A minibinder for a Patescibacteria 8-oxo-dGTP diphosphatase

The surface our binder covered was a patch of loops and strands, rich in aromatic rings and prolines, with lysines and an arginine among them. It belonged to 8-oxo-dGTP diphosphatase from the Patescibacteria group. All the structures and binding effects here were computed, and none was measured in an experiment.

The target sequence was: MPSKTTKKPAIAHFKDFIVLVTGVIIKPRNEILVVRRSTSSKTFPDFWQLPEGKIEFGEQPLETFKREITEELGCKPSRPKIVHALSLIYPFAGKKFHLLRIIITSKLIGKITLSSEHNEYKWIKLKDLGRIKNLVPGTKELVKSLPAIP

The starting binder, 91 residues long, was: MSERVERILDAVEEELAREGSELGRLADDFLEFIANAARDEFADAEIYARAYARGFENAEQKRQVEAVFGDLDGAELRELGKRYRERKERQ

From the binder's second helix, D29 and E32 rested on target P91, while F33 met target F44, F92 and P137. The third helix covered target F47 and A93, and the binder's loop residues D40 and E57 formed salt bridges with target K140 and K95. Each mutant was built on, and compared with, the best design so far, which I'll call the baseline.

We began with F56L and Q61N, a large predicted loss. The binder's loop residue F56 had rested against target A93 and G94, and Q61, in helix 4, had grazed G94. The mutant could not be placed reliably. Perhaps leucine covered this small-residue loop less well than a flat ring, but either change could have been responsible.

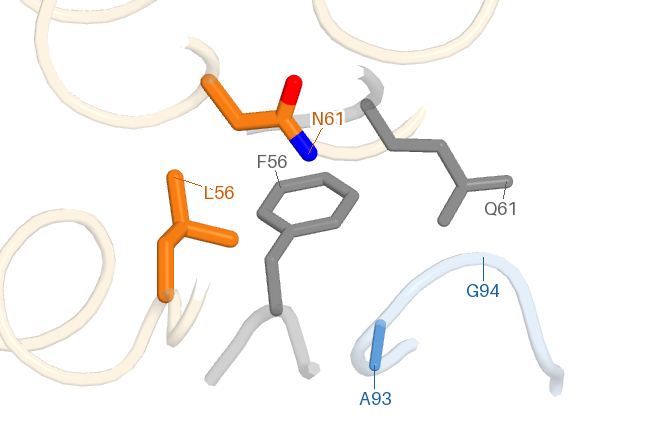
F56L and Q61N near target A93 and G94, with old side chains gray, new ones orange and target residues blue. Throughout, dashed lines are the polar contacts of just the one model drawn; the text goes by what most predictions agree on, which may be fewer bonds.

F33Y with F42H scored far below the baseline. Binder F33 had sat among nonpolar rings, and F42, in a loop, had leaned on target R131. No dependable pose emerged. Burying a hydroxyl may have been costly, or histidine may have made a poorer partner for arginine.

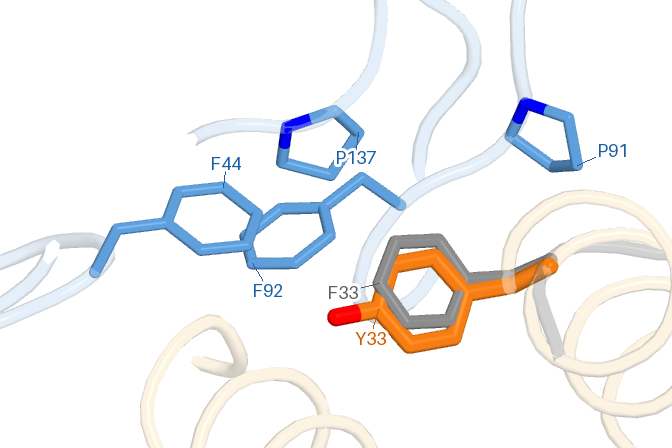
F33Y, overlaid on the earlier pose, with target F44, P91, F92 and P137.

For D29L and F33M, predicted affinity was much lower. Both lay in helix 2, and their contacts with target P91 and the nearby rings gave way to an uncertain placement. Leucine and methionine are both greasy, so hydrophobicity alone seemed insufficient here.

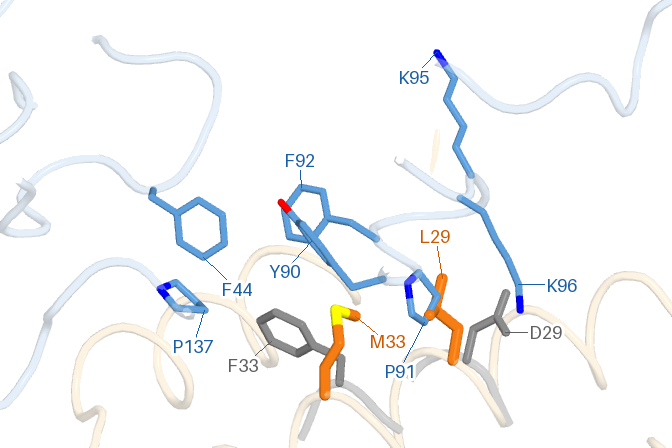
D29L and F33M, overlaid on the earlier pose, near target F44, P91, F92 and P137.

Y52W and G55A, in helix 3, were predicted to be very harmful. Binder Y52 had pressed against target F92 and A93 and hydrogen-bonded to the A93 backbone, while G55 brushed the same residues. The mutant's position was unresolved. Both replacements were bigger, so crowding was plausible, as was a cost for losing the hydroxyl.

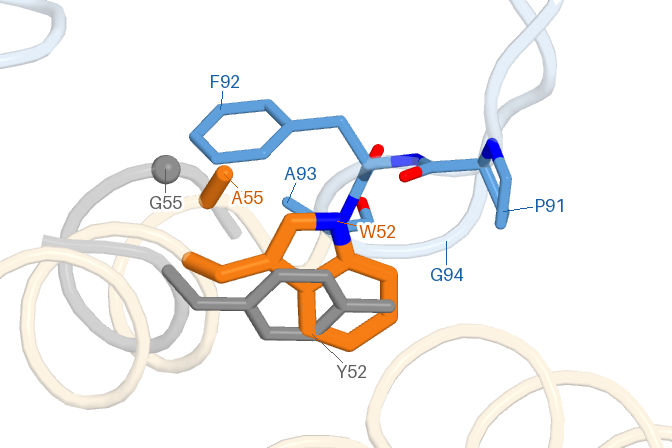
Y52W and G55A, overlaid on the earlier pose, beside target P91 through G94.

R18E with A59E gave a predicted gain and became the baseline. Neither position, one in a loop and one in helix 4, touched the target consistently before or after, and binder F56 lost its contact with target G94. The contacts did not explain the gain, although extra negative charge may have suited this lysine-rich surface.

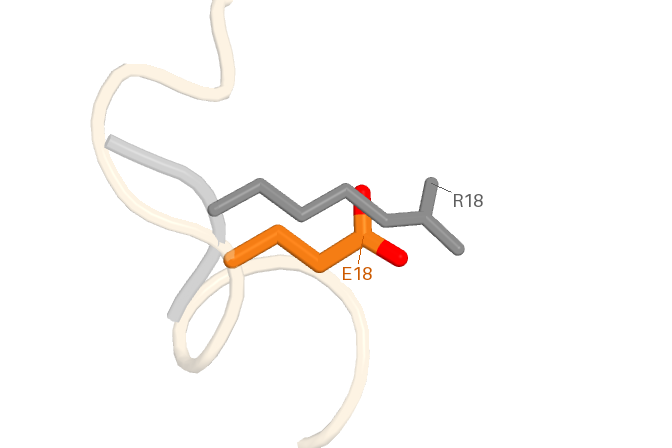
R18E, with no target residue close enough to be drawn.

M1S and I47L brought a large predicted loss. The binder's first residue had made no lasting contact, whereas I47, in helix 3, had lain against target F47. No trustworthy pose remained. Moving the side chain's branch point might have spoiled that fit, though I47L was never tested alone.

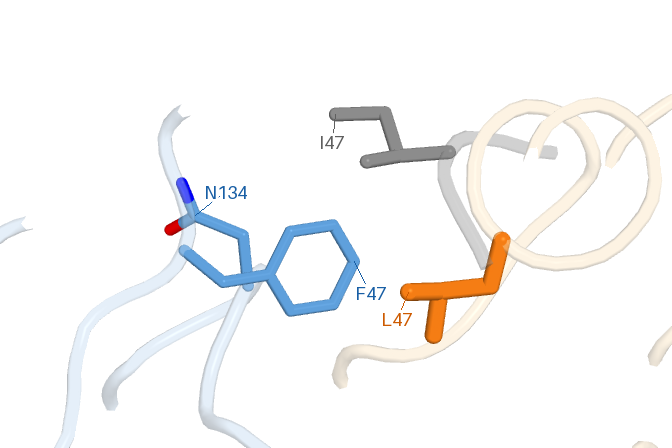
I47L, overlaid on the earlier pose, with target F47 and N134.

With D44W and Q61N, the design scored far below the baseline. The binder's loop residue D44 had shared a backbone-to-backbone hydrogen bond with target K133, and Q61 had skimmed target A93 and G94. The new arrangement was uncertain. A backbone bond depends on loop shape, which bulky tryptophan could have disturbed, but Q61N remained a suspect too.

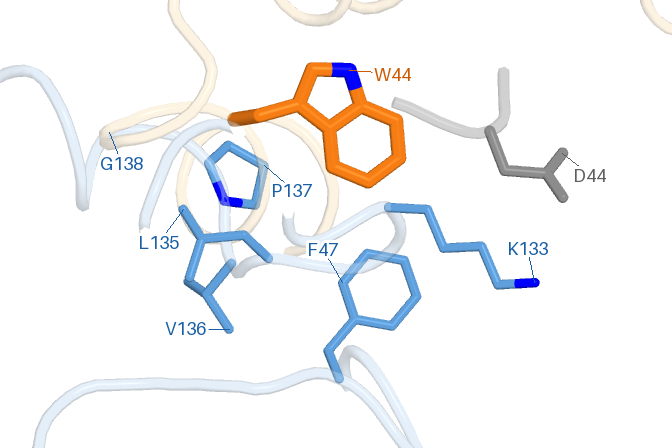
D44W, overlaid on the earlier pose, near target F47, K133 and L135.

F33I plus F56Q left predicted affinity much lower. The binder gave up the ring facing target F44, F92 and P137 and the ring on target A93, and it found no convincing position. Neither branched isoleucine nor polar glutamine offered a broad aromatic face, which may have mattered.

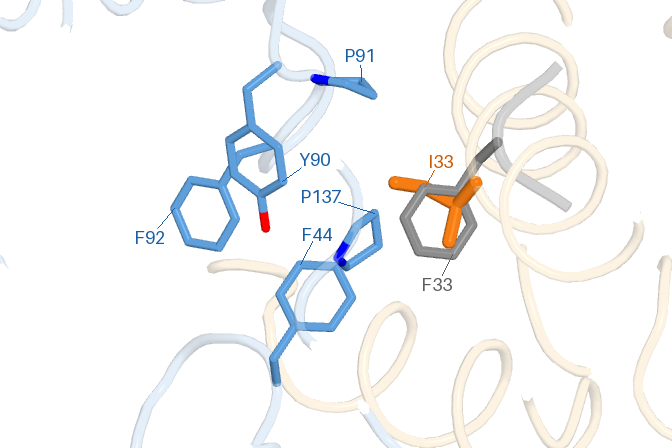
F33I among target F44, Y90, P91, F92 and P137.

E32Q and A53F scored far above the baseline, and both were kept. Binder residue 32 only grazed target P91, as either glutamate or glutamine, and residue 53, in helix 3, made no consistent contact in either form. Binder F56 regained target G94, which seemed too little to explain so large a gain. Better packing within the binder was one possibility.

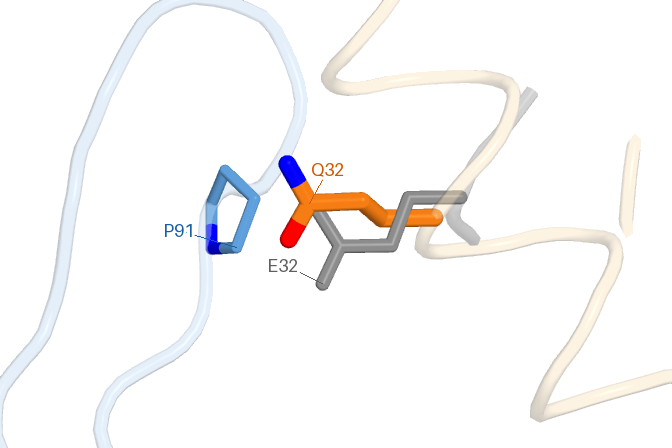
E32Q beside target P91.

R25Y with Q32W was predicted to be helpful, and the pair joined the baseline. In helix 2, residue 25 lost a faint contact with target G94, while W32 lay against target Y90 and P91, where glutamine had only brushed the proline. A broad indole plausibly suited those rings, although its effect was not isolated. Elsewhere, binder A37 reached target P137, binder R54 hydrogen-bonded to the target T39 backbone, and binder F56 again left G94.

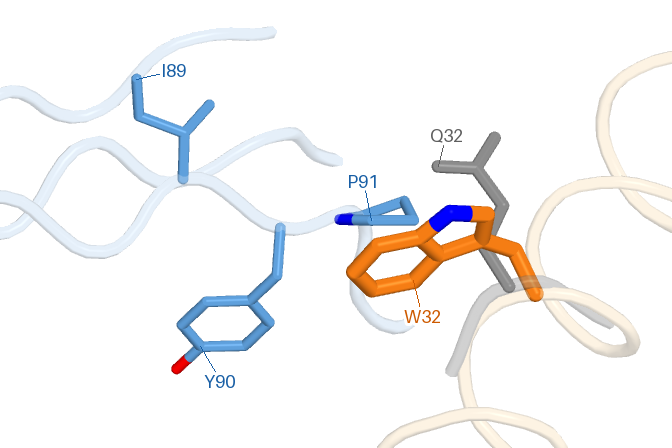
Q32W with target I89, Y90 and P91.

D29Y and F33M produced a large predicted loss. Binder D29 had touched target P91, and F33 by then reached target Y90 as well as F44, F92 and P137. The mutant could not be positioned with confidence. Methionine had now fared badly alongside two different changes at 29, suggesting, without proving, that a flexible chain could not replace the ring.

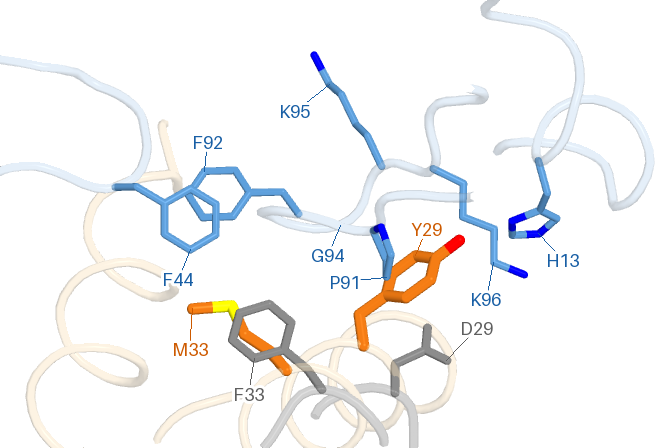
D29Y and F33M near target F44, P91, F92 and K95.

After W32Q and F33H, predicted affinity was much lower. Binder Q32 held on to target P91 but lost Y90. H33 kept target F44 and hydrogen-bonded to Y90, but no longer covered F92 or P137, and binder A37 also lost P137. Apparently the new polar bond could not repay the lost nonpolar packing.

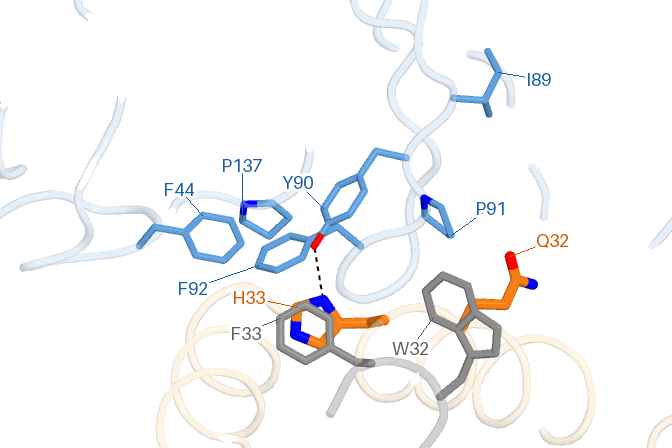
W32Q and F33H with target F44, Y90, P91, F92 and P137.

F33A with F56V was predicted to be very harmful. The binder's rings on the target's aromatic cluster and on A93 became much smaller side chains, and no reliable complex emerged. Gaps at either site could have accounted for that.

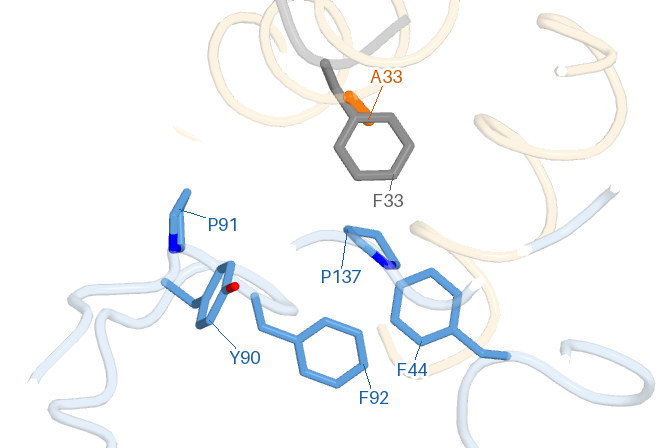
F33A facing target F44, Y90, P91, F92 and P137.

A51M and R54K, both in helix 3, scored far below the baseline. Alanine had fitted against target F44 and F47, but methionine retained only F44. Lysine kept neither arginine's hydrogen bond to the target T39 backbone nor its contact with P45. Binder Y48 lost target N134, while binder Y25 picked up target K8. Methionine may have been too large, and lysine lacked arginine's reach and flat, hydrogen-bonding tip.

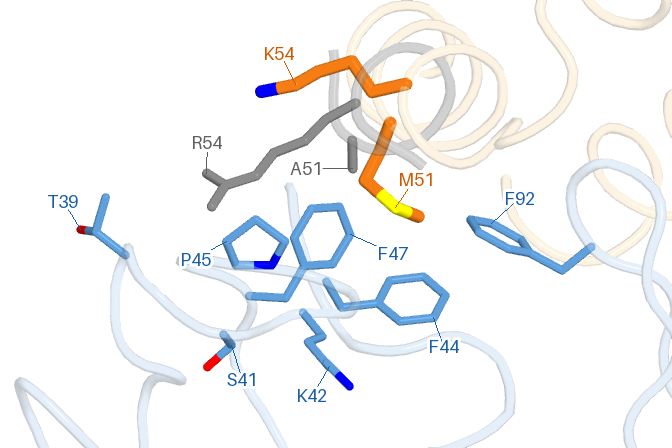
A51M and R54K near target T39, F44, P45 and F47.

R54Q with E57Q gave a predicted loss. Binder Q54 dropped the bond to target T39 and only skimmed P45. In the following loop, Q57 exchanged the salt bridge to target K95 for a hydrogen bond, and F56 recovered target G94. The neutral amides seemed to be only partial substitutes for the charged groups.

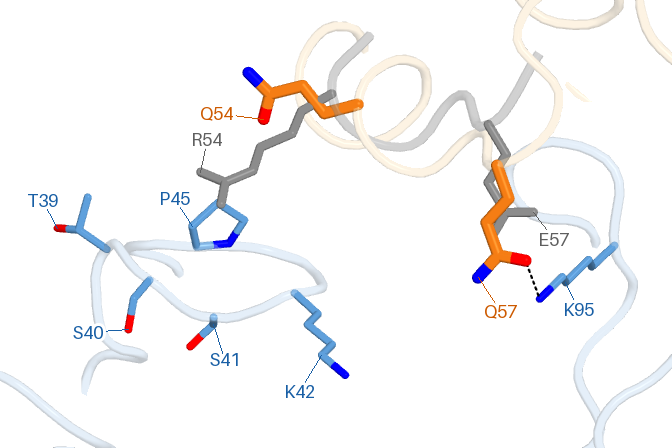
R54Q and E57Q with target T39, P45 and K95.

Y52W and E57R lowered predicted affinity sharply. They removed the binder tyrosine bonded to the target A93 backbone and the glutamate paired with target K95, leaving the pose in doubt. Arginine might have repelled that lysine, and tryptophan, as before, might not have fitted.

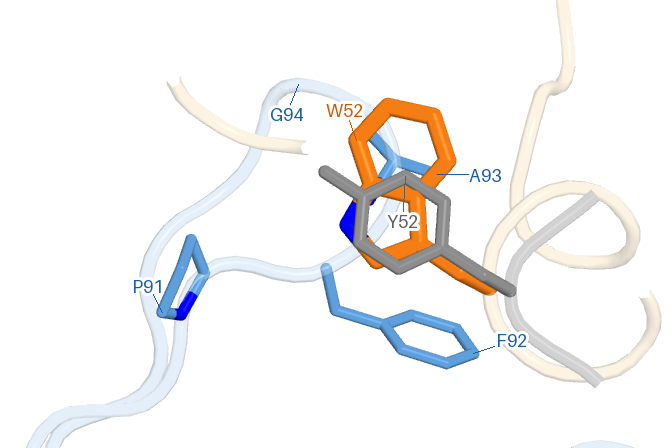
Y52W beside target P91, F92, A93 and G94.

Y48Q and A49S, in helix 3, amounted to a large predicted loss. Binder Y48 had touched target F47, N134 and P137 and hydrogen-bonded to the L135 backbone. Glutamine instead met target P45 and bonded to its backbone, while residue 49 still made no lasting contact. The binder shifted: its N36, A37 and F56 gained target P137, F44 and G94, respectively, but its F33 and A37 lost P137, and its D40 lost the salt bridge to K140. The tyrosine may have helped hold the binder in register.

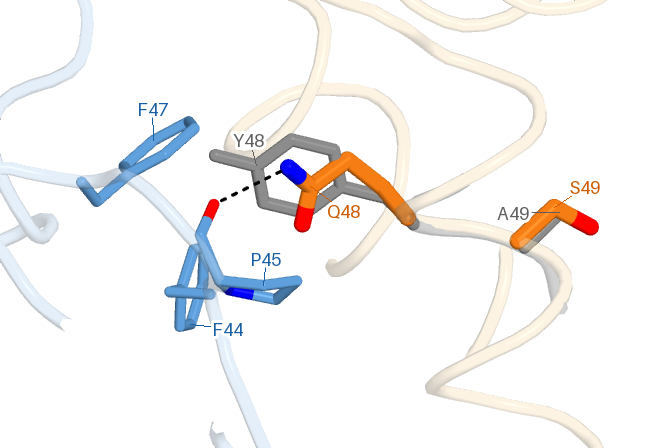
Y48Q and A49S, with the old binder overlaid on the new pose, near target F44, P45 and F47.

The best design was therefore the baseline set by R25Y and Q32W. Relative to the start, it carried R18E, R25Y, E32W, A53F and A59E. Its predicted affinity was far higher, and its interface was modelled with confidence.

Its sequence was: MSERVERILDAVEEELAEEGSELGYLADDFLWFIANAARDEFADAEIYARAYFRGFENEEQKRQVEAVFGDLDGAELRELGKRYRERKERQ

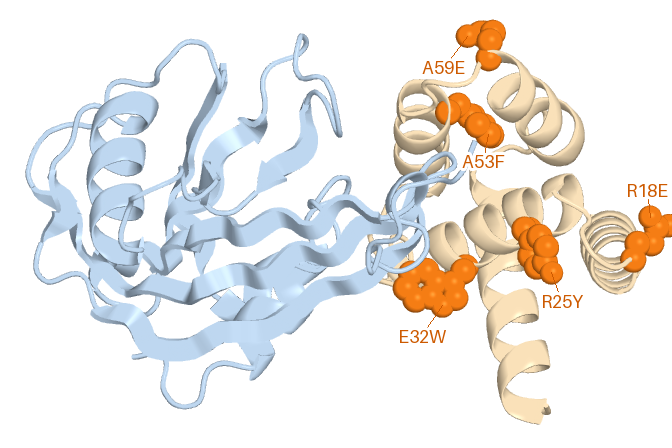
The whole final complex, with the target pale blue, the binder pale orange and side chains that differ from the start as orange spheres.

So what did this target want? The predictions favored an aromatic core on the binder: phenylalanine at 33 among target F44, Y90, F92 and P137, tryptophan at 32 over target Y90 and P91, and tyrosines at 48 and 52 that both packed and bonded to the target backbone. Around that core they favored keeping binder I47 and the small A51 against target F47, F56 on target A93, and R54 reaching target T39, with acidic D40 and E57 opposite the target's lysines. Positions outside the interface also offered gains, for unclear reasons.

The predictions argued against replacing binder F33, even with another ring, enlarging residue 51 or 52, shortening 48 or 54, or removing the negative charge at 57. Because the changes came in pairs, each of these single-position preferences remained an inference.